# Reading an arginine- and tryptophan-rich helical surface with an antibody Fv

This site poses a mixed chemical problem. Positively charged side chains stand beside broad aromatic ones, with small polar residues, glycines and a proline between them. A binder has to answer the charge, cover the greasy area and still fit its loops closely against the small residues. The target is a DNA-binding domain of the excisionase family from Ruegeria, and the sequence used may be one domain of a longer protein. The binder is an antibody Fv, a paired heavy and light variable domain. Structures and outcomes alike were computed: each result is a forecast of how binding would change, and nothing was measured.

Target sequence: MSAPIPTPNQSSDLSVKETCRELQVSPSTVWRWLGSGELSGYKTGRVTRIDRASIDAFKARNRIQPSEASDAA

Starting design, heavy then light: VH: QVQLVQSGAEVRKPGASTKVSCKASGYTFTDSVIHWVRQAPGQGLEWMGIIYPKTGKTTYAQKLQGRVTMTRDTSTSTVYMELSSLRSEDTAVYYCARQEYDPRRGITSIAYWGQGTLVTVSS VL: QSVLTQPSSVSGTPGQRVTISCSGSSSNDDLDRMNWYQQLPGTAPKLLIYGNNNRPSGVPDRFSGSKSGTSASLAISGLQSEDEADYYCAASGYSSPQYVFGGGTKLTVL

Predicted starting complex, target first:
Amino acid sequence: MSAPIPTPNQSSDLSVKETCRELQVSPSTVWRWLGSGELSGYKTGRVTRIDRASIDAFKARNRIQPSEASDAA
Amino acid sequence: QVQLVQSGAEVRKPGASTKVSCKASGYTFTDSVIHWVRQAPGQGLEWMGIIYPKTGKTTYAQKLQGRVTMTRDTSTSTVYMELSSLRSEDTAVYYCARQEYDPRRGITSIAYWGQGTLVTVSS
Amino acid sequence: QSVLTQPSSVSGTPGQRVTISCSGSSSNDDLDRMNWYQQLPGTAPKLLIYGNNNRPSGVPDRFSGSKSGTSASLAISGLQSEDEADYYCAASGYSSPQYVFGGGTKLTVL
Repeated sequence: MSAPIPTPNQSSDLSVKETCRELQVSPSTVWRWLGSGELSGYKTGRVTRIDRASIDAFKARNRIQPSEASDAA
Repeated sequence: QVQLVQSGAEVRKPGASTKVSCKASGYTFTDSVIHWVRQAPGQGLEWMGIIYPKTGKTTYAQKLQGRVTMTRDTSTSTVYMELSSLRSEDTAVYYCARQEYDPRRGITSIAYWGQGTLVTVSS
Repeated sequence: QSVLTQPSSVSGTPGQRVTISCSGSSSNDDLDRMNWYQQLPGTAPKLLIYGNNNRPSGVPDRFSGSKSGTSASLAISGLQSEDEADYYCAASGYSSPQYVFGGGTKLTVL
């Protein structure tokens, strides 16, 4: 009766605009990070998509709160 | 201190090419992105394109595709803009400018500008 | 295709507050983080405001930026004769590493 639980999706790559929204930065900043390799992505036709894994790694590298609170438990 | 010093004024005939240089100093050349912007007499600013000096990768304004080429020489910290098949409408001051990044806000801007190079195209 | 629209001119008298609007109709342009440039006669443009409301070091606090809906504004309070210049808004794009300038606004101080 209830909807089935969706199968986990391993990645959901983002557009530049979606990346700006998620990271709260300007599009020129996303382009800068693609150029520097801090983010990675690919083109599909005229559209640039950013790898979900690179966004997650970027967040992990830049996390402020200490992870030892979760480890100490 | 950041400086962008451009080559001097040029006079060209229609159909010729021009190549403007922009020598960067006061920062690590490959750490920043360079824009080229032009301004015809009495007109507004027109973005021409961008070059990433680390890789040499470029993106050009669609209007100028096929006529503009941007290159760099990392050994001299210099970027170049070449515009071919010149016409009178290409008479303008040409600026190179360095992109700045504010890491606290995640925002970029074009902050340091060269002095400009007047290119005159006359028959 | 540039679609950032500015008034062609504005004017004010010394001491007044003036505003210069900038609006865009393209979803490819980042209207939430507009940059503003001042160009004094015969000089290169100078960054005045970035990311909608941030002033670089050395820019007086009488220059401010704001956003309302789909429009950005530059405000100049306490207008001075040396503010007579051309002013440009600018935005980065989502579809490529392109940059778009508005058509420019000539500010005349009467």

Residues are numbered sequentially along each chain, not by an antibody scheme.

## CDR-H3 and CDR-L3 against the S26–R32 stretch

In the starting model, heavy CDR-H3 ran along target S26, S28 and T29 and reached R32 and W33. Light CDR-L3 covered target K17, C20, P27 and W31. Heavy Y52, in CDR-H2, lay against target G35.

The first variant carried two replacements, heavy I107->V in CDR-H3 and light Y94->R in CDR-L3. Predicted binding was strongly reduced, and the starting design remained the running best. I107 had made only slight contact with target S26 and T29, while Y94 had rested on K17, C20 and P27. Neither new side chain could be placed reliably. An arginine near the like-charged K17 may have been unfavorable, but the paired changes leave the blame unassigned.

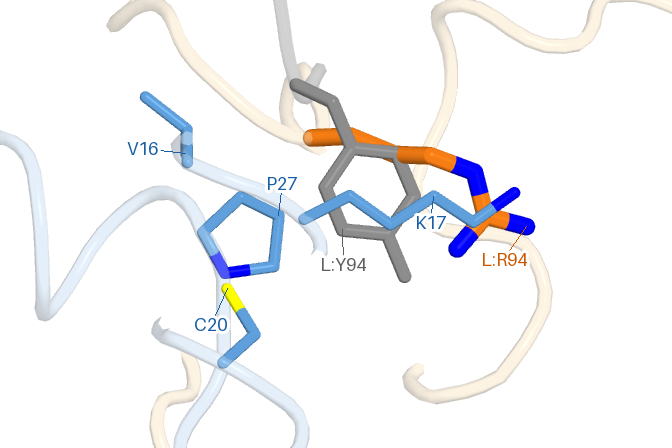
Light Y94->R laid onto the earlier design's pose, with the old side chain gray, the new one orange and target V16, K17, C20 and P27 blue. Each close-up shows one of several predicted models, with close polar atoms joined by dashes; only those that persist from model to model count as bonds in the text.

The next variant had heavy I107->L alone. The predicted effect was positive, and L107 was carried forward. Leucine kept the same light touch on target S26 and T29. Elsewhere, heavy Y101 gained a hydrogen bond to W33 but no longer lay against T29. These mixed changes don't clearly explain the gain.

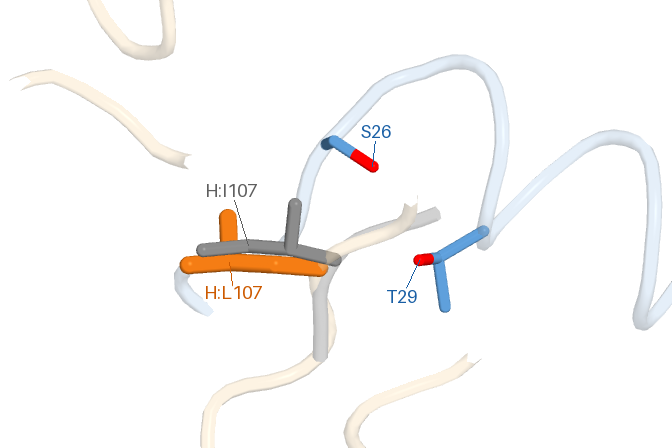
Heavy I107->L, drawn with target S26 and T29.

Light G93->L followed, in CDR-L3. Predicted binding was reduced, so G93 stayed. The glycine's backbone had hydrogen-bonded to target W31; with leucine, that contact was gone and the residue had no dependable modelled position. A plausible reason is that the bulkier side chain was hard to fit where glycine has almost none.

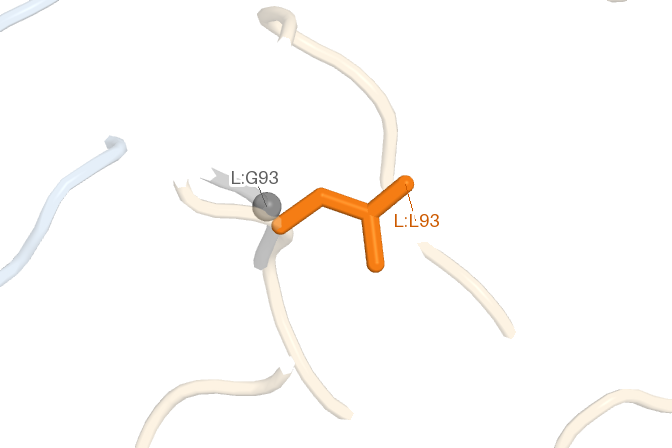
Light G93->L, with no target residue close enough to be drawn.

Two neighboring CDR-H3 residues then changed together: heavy Q99->D and heavy E100->Y. Predicted binding was greatly improved, and both replacements entered the running best. Q99 had only grazed target S28 and R32, whereas D99 formed a salt bridge with R32, an apt pairing of opposite charges. Residue 100 had no steady target contact before or after. Other contacts were reshuffled: heavy T55 now lay against S36, Y101 regained T29 but lost its hydrogen bond to W33, and light D30 left P27. Heavy T108 exchanged a hydrogen bond to S28 for a backbone one to T29. The salt bridge probably helped, but the share owed to each replacement is unknown.

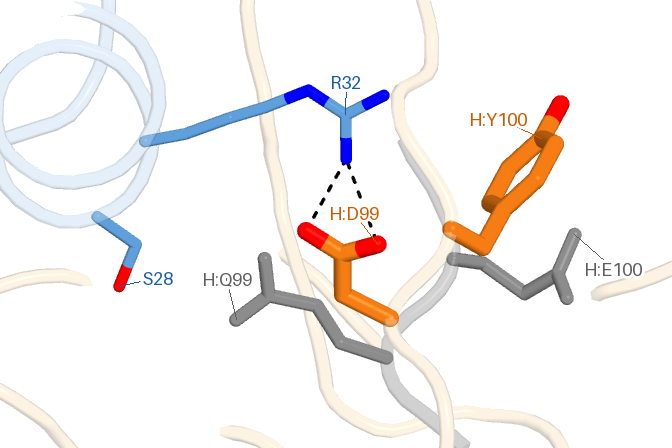
Heavy Q99->D and E100->Y, drawn with target S28 and R32.

## Around R32, S26 and the outer face of CDR-H3

Heavy Y101->D came next. Predicted binding was strongly reduced, and Y101 was retained. The tyrosine had spread across target T29, R32 and W33. D101 made a salt bridge with R32 instead, but D99 lost its own salt bridge to that same arginine. The variant therefore appears to have moved a charge contact while giving up aromatic cover.

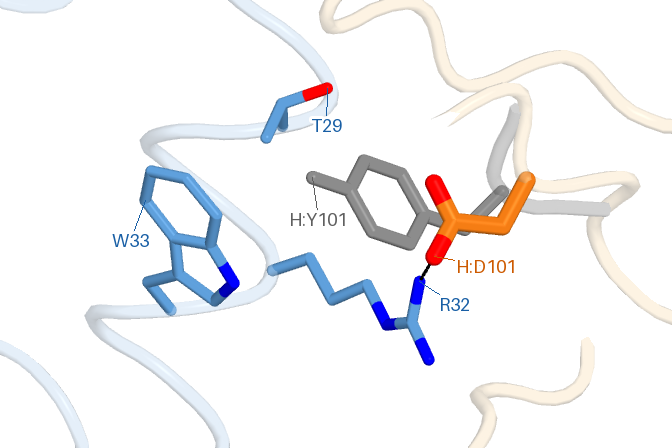
Heavy Y101->D, drawn with target T29, R32 and W33.

In light CDR-L1, R33->E reversed a charge. Predicted binding was about unchanged, and the running best kept R33. Both side chains lay against target S26. Since serine is uncharged, it probably gave little reason to prefer one sign over the other.

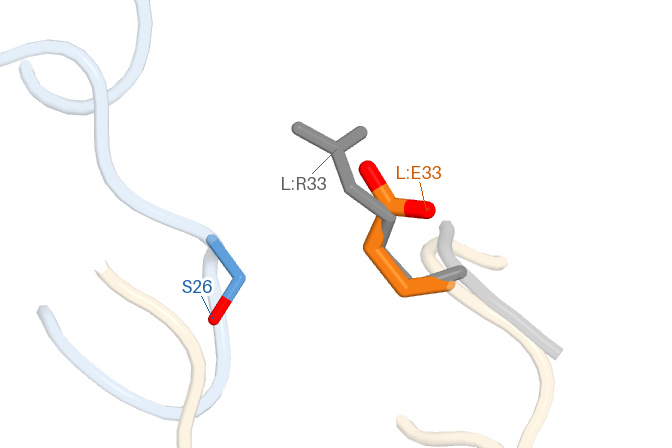
Light R33->E, drawn with target S26.

Heavy R104->A, in CDR-H3, also left predicted binding about unchanged and was not carried forward. Neither arginine nor alanine had a steady target contact, which fits the flat result. The model did lose the contact between heavy Y52 and target W31, with no clear effect on the prediction.

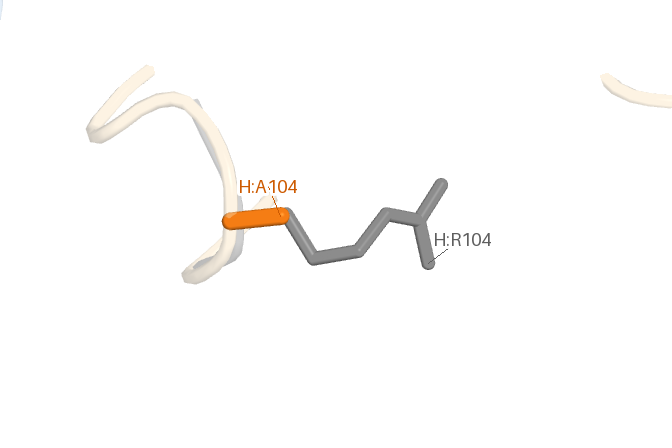
Heavy R104->A, with no target residue close enough to be drawn.

## The light-chain side, from S28 to P27

Light Y99->W, in CDR-L3, exchanged one aromatic residue for a larger one. Predicted binding was improved, and W99 joined the running best. Both side chains touched target S28 only lightly. Heavy T108 gained a backbone hydrogen bond to S28, which may have contributed, though the direct contacts of residue 99 don't account for the improvement.

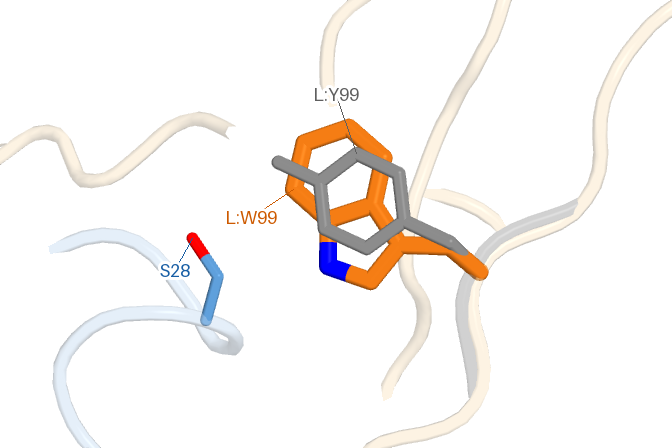
Light Y99->W, drawn with target S28.

Heavy R104->A was then tested again, now beside W99. Predicted binding was again about unchanged, and R104 remained. The residue still had no steady target contact in either form, and no other contact change was noted. On both backgrounds, this position appeared tolerant of losing its charge and length.

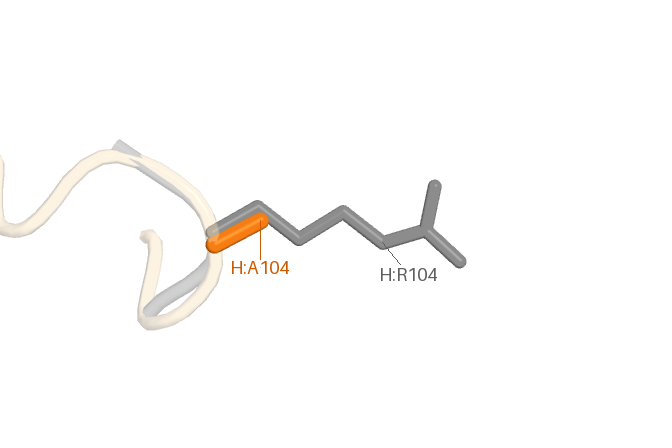
Heavy R104->A in the later background, with no target residue close enough to be drawn.

Light Y94->T returned to CDR-L3, this time as a single replacement. Its predicted effect was negative, and Y94 was kept. The tyrosine had covered target V16, K17, C20 and P27; the smaller threonine kept only P27. Heavy Y52 also lost its contact with W31, including a hydrogen bond to that residue's backbone. Lost aromatic surface is a reasonable explanation, although the change at Y52 may have added to it.

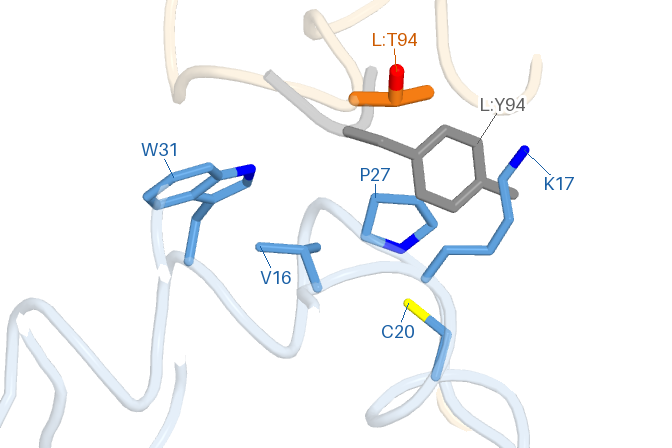
Light Y94->T, drawn with target V16, K17, C20, P27 and W31.

Heavy Y101->F was next paired with light R33->E. Predicted binding was reduced, and neither replacement was carried forward. F101 still lay against target T29, R32 and W33, and E33 kept a slight touch on S26. Heavy Y52 lost its contact with W31. R33->E had been neutral alone on an earlier background, which casts some suspicion on the tyrosine's missing hydroxyl, but the pair doesn't prove it and the direct contacts don't explain the loss.

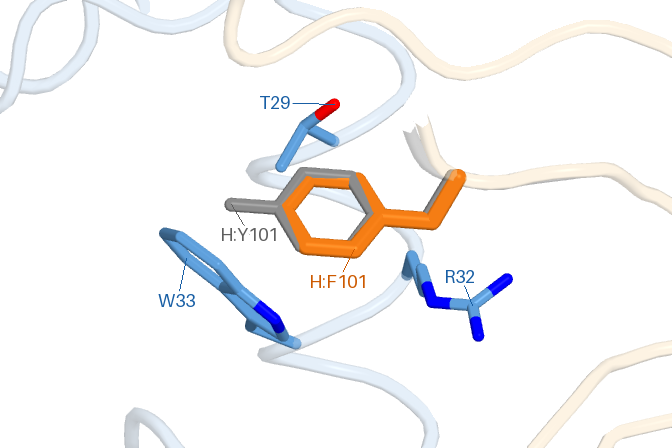
Heavy Y101->F, drawn with target T29, R32 and W33.

## The CDR-H3 turn over S26 and T29

Heavy G106->K placed a long, charged side chain on a glycine. Predicted binding was strongly reduced, and G106 stayed. The glycine's backbone had hydrogen-bonded to target S26 and T29. Lysine kept the paired backbone bond with S26 and the one to T29, but lost a further bond to S26, while its side chain lay against V25. The added bulk was probably poorly tolerated in such a close backbone contact.

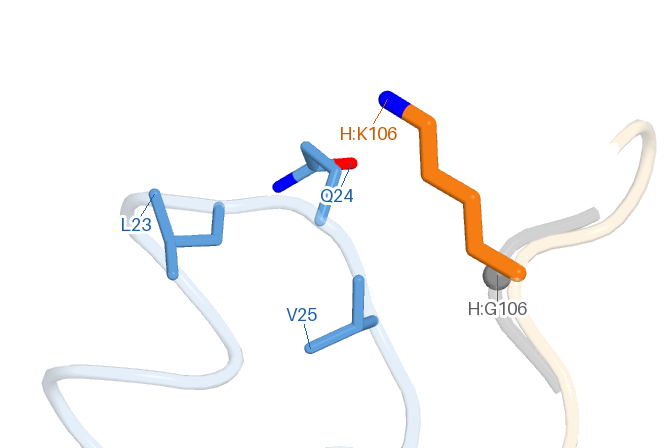
Heavy G106->K, drawn with target L23, Q24 and V25.

At the next residue, heavy L107->F replaced a branched side chain with an aromatic ring. Predicted binding was strongly reduced, and L107 remained in the running best. Phenylalanine touched S28 lightly as well as S26 and T29, so it gained reach without gaining predicted affinity. Heavy T108 lost its hydrogen bond to T29. The larger ring may have disturbed that neighboring contact.

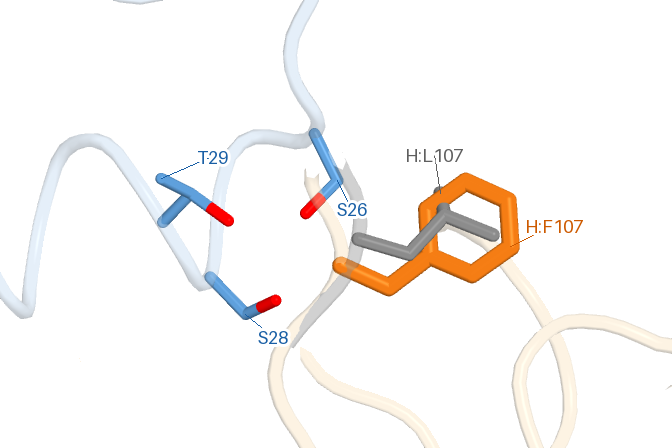
Heavy L107->F, drawn with target S26, S28 and T29.

## CDR-H2 at the G35 turn, and the nearby loop edges

Heavy Y52->E changed a central CDR-H2 residue. Predicted binding was strongly reduced, and Y52 was retained. The tyrosine's side chain had hydrogen-bonded to the backbone of target W31 and lain across W31, R32 and G35; glutamate made only slight contact with G35. Heavy K54 lost its salt bridge with E38, and T55 lost a hydrogen bond to G35's backbone and its contact with S36. A new hydrogen bond from heavy Y101 to W33 didn't make up for this. The lost aromatic cover likely mattered, along with the loosening of the rest of the loop.

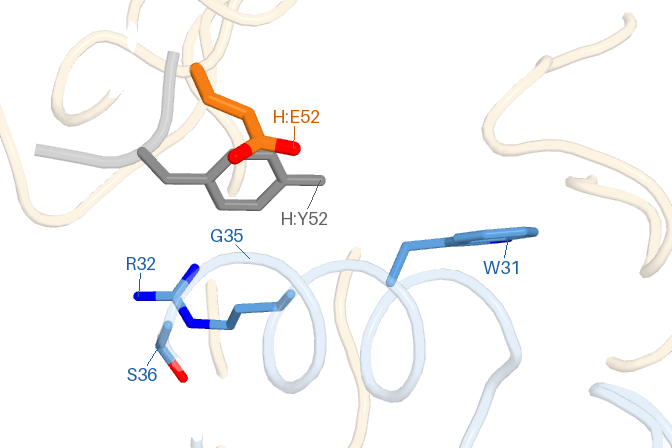
Heavy Y52->E, drawn with target W31, R32, G35 and S36.

Heavy G56->D, in the same loop, left predicted binding about unchanged, and G56 was kept. Neither residue had a steady target contact. The added negative charge seems to have found no partner that mattered.

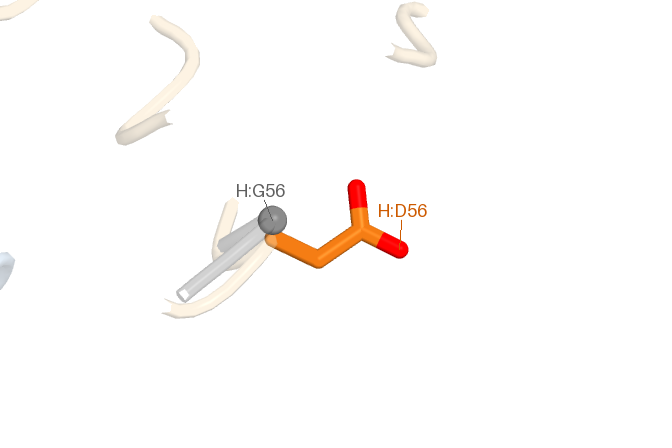
Heavy G56->D, with no target residue close enough to be drawn.

Light S95->E, in CDR-L3, was likewise about neutral in predicted binding, and the running best kept S95. Serine had brushed target W31 and R46. The longer glutamate also came near K43 and T48, but the model showed no salt bridge. Nearness to positive charge alone was apparently not enough.

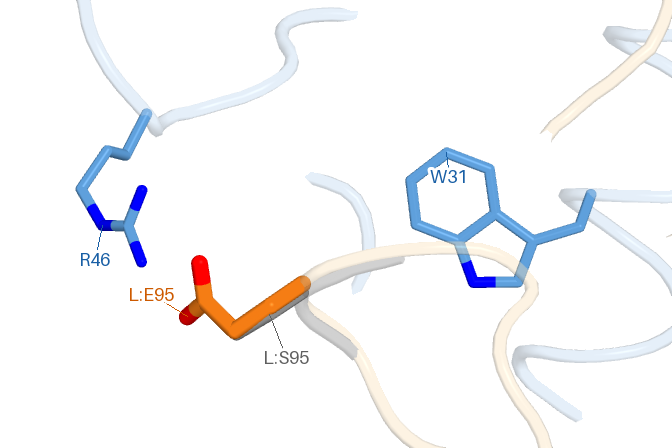
Light S95->E, drawn with target W31 and R46.

## Backbone fit and the charged center

Heavy G106->F and light P97->L were combined in one variant. Predicted binding was strongly reduced, and neither replacement was adopted. G106 had supplied backbone hydrogen bonds to target S26 and T29, and P97 had rested on W31; neither new residue could be placed with confidence. The poor result with lysine at 106 makes bulk there a likely contributor, but the effect of P97->L remains unseparated.

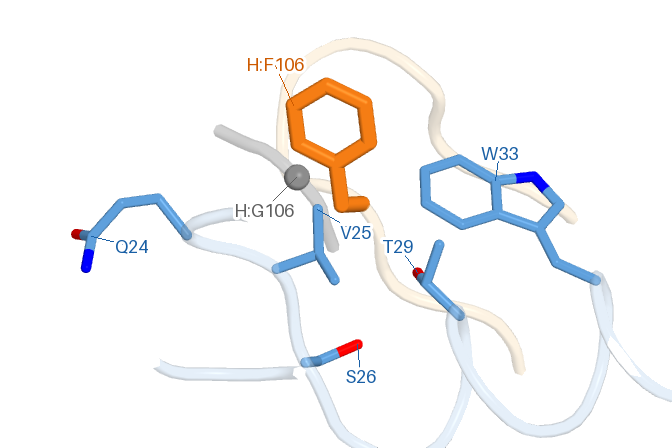
Heavy G106->F, drawn with target Q24, V25, S26, T29 and W33.

Heavy Y52->Q and heavy D99->V also arrived together. Predicted binding was strongly reduced, and the running best stood. Q52 kept contact with target G35 but lost W31 and R32. V99 could not maintain the salt bridge with R32 and only grazed D71. The whole pose shifted, and heavy K54 and T55 lost the same contacts as in the Y52->E variant. Uncharged valine cannot replace aspartate's charge, but the blame can't be divided between the two positions.

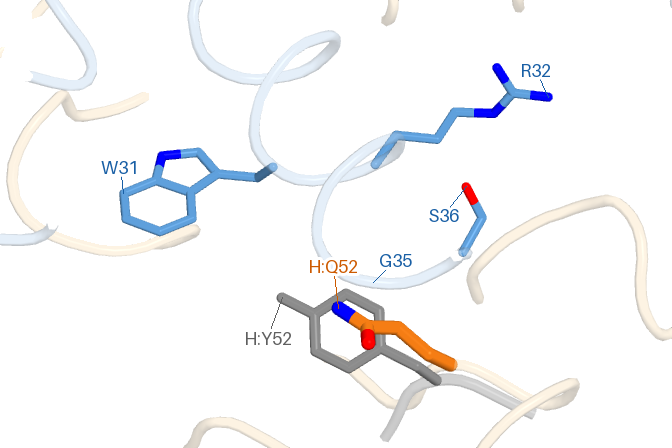
Heavy Y52->Q, drawn with target W31, R32, G35 and S36.

## The design that emerged

The overall best design was the start plus heavy I107->L, Q99->D and E100->Y, and light Y99->W. Its predicted binding was far better than that of the starting design, and its modelled interface was confident. Whether it binds in reality is unknown.

Final design, heavy then light: VH: QVQLVQSGAEVRKPGASTKVSCKASGYTFTDSVIHWVRQAPGQGLEWMGIIYPKTGKTTYAQKLQGRVTMTRDTSTSTVYMELSSLRSEDTAVYYCARDYYDPRRGLTSIAYWGQGTLVTVSS VL: QSVLTQPSSVSGTPGQRVTISCSGSSSNDDLDRMNWYQQLPGTAPKLLIYGNNNRPSGVPDRFSGSKSGTSASLAISGLQSEDEADYYCAASGYSSPQWVFGGGTKLTVL

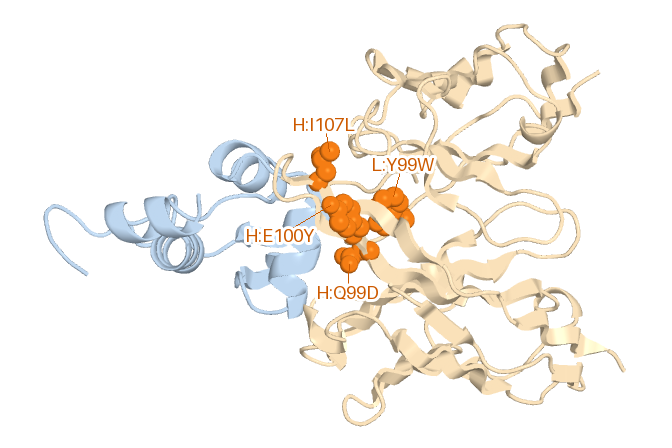
The whole final complex, with the target pale blue, the binder pale orange and the side chains that differ from the start shown as orange spheres.

## What this surface wants from a binder

The predictions favor a negative charge facing target R32, supplied here by heavy D99. That lesson is strong but not isolated, because Q99->D arrived with E100->Y and D99->V arrived with Y52->Q. Placement matters too: an aspartate at heavy 101 also reached R32, yet its prediction was much worse.

They favor tyrosine at heavy 101, across T29, R32 and W33. Phenylalanine kept those contacts but fared worse in a paired variant, so the value of the hydroxyl is only suspected. Heavy Y52 deserves similar care, since glutamate was strongly unfavorable and glutamine did badly alongside D99->V. Light Y94 suits the patch formed by V16, K17, C20 and P27; threonine covered less of it, and arginine failed in combination with another change.

Small residues are favored where the backbone does the work. Light G93 met W31 this way, and leucine was unfavorable there. Heavy G106 met S26 and T29, and lysine was strongly unfavorable, with phenylalanine pointing the same way in a pair. At heavy 107, leucine was preferred over isoleucine and phenylalanine, although its contacts don't show why. Tryptophan was preferred over tyrosine at light 99, again without a full explanation.

Heavy R104 and G56, and light R33 and S95, tolerated the single replacements tried, so they look like freer positions. The predictions advise against giving up aromatic cover for charge, adding bulk at the contacting glycines, or expecting a charged residue to help merely because an opposite charge is nearby.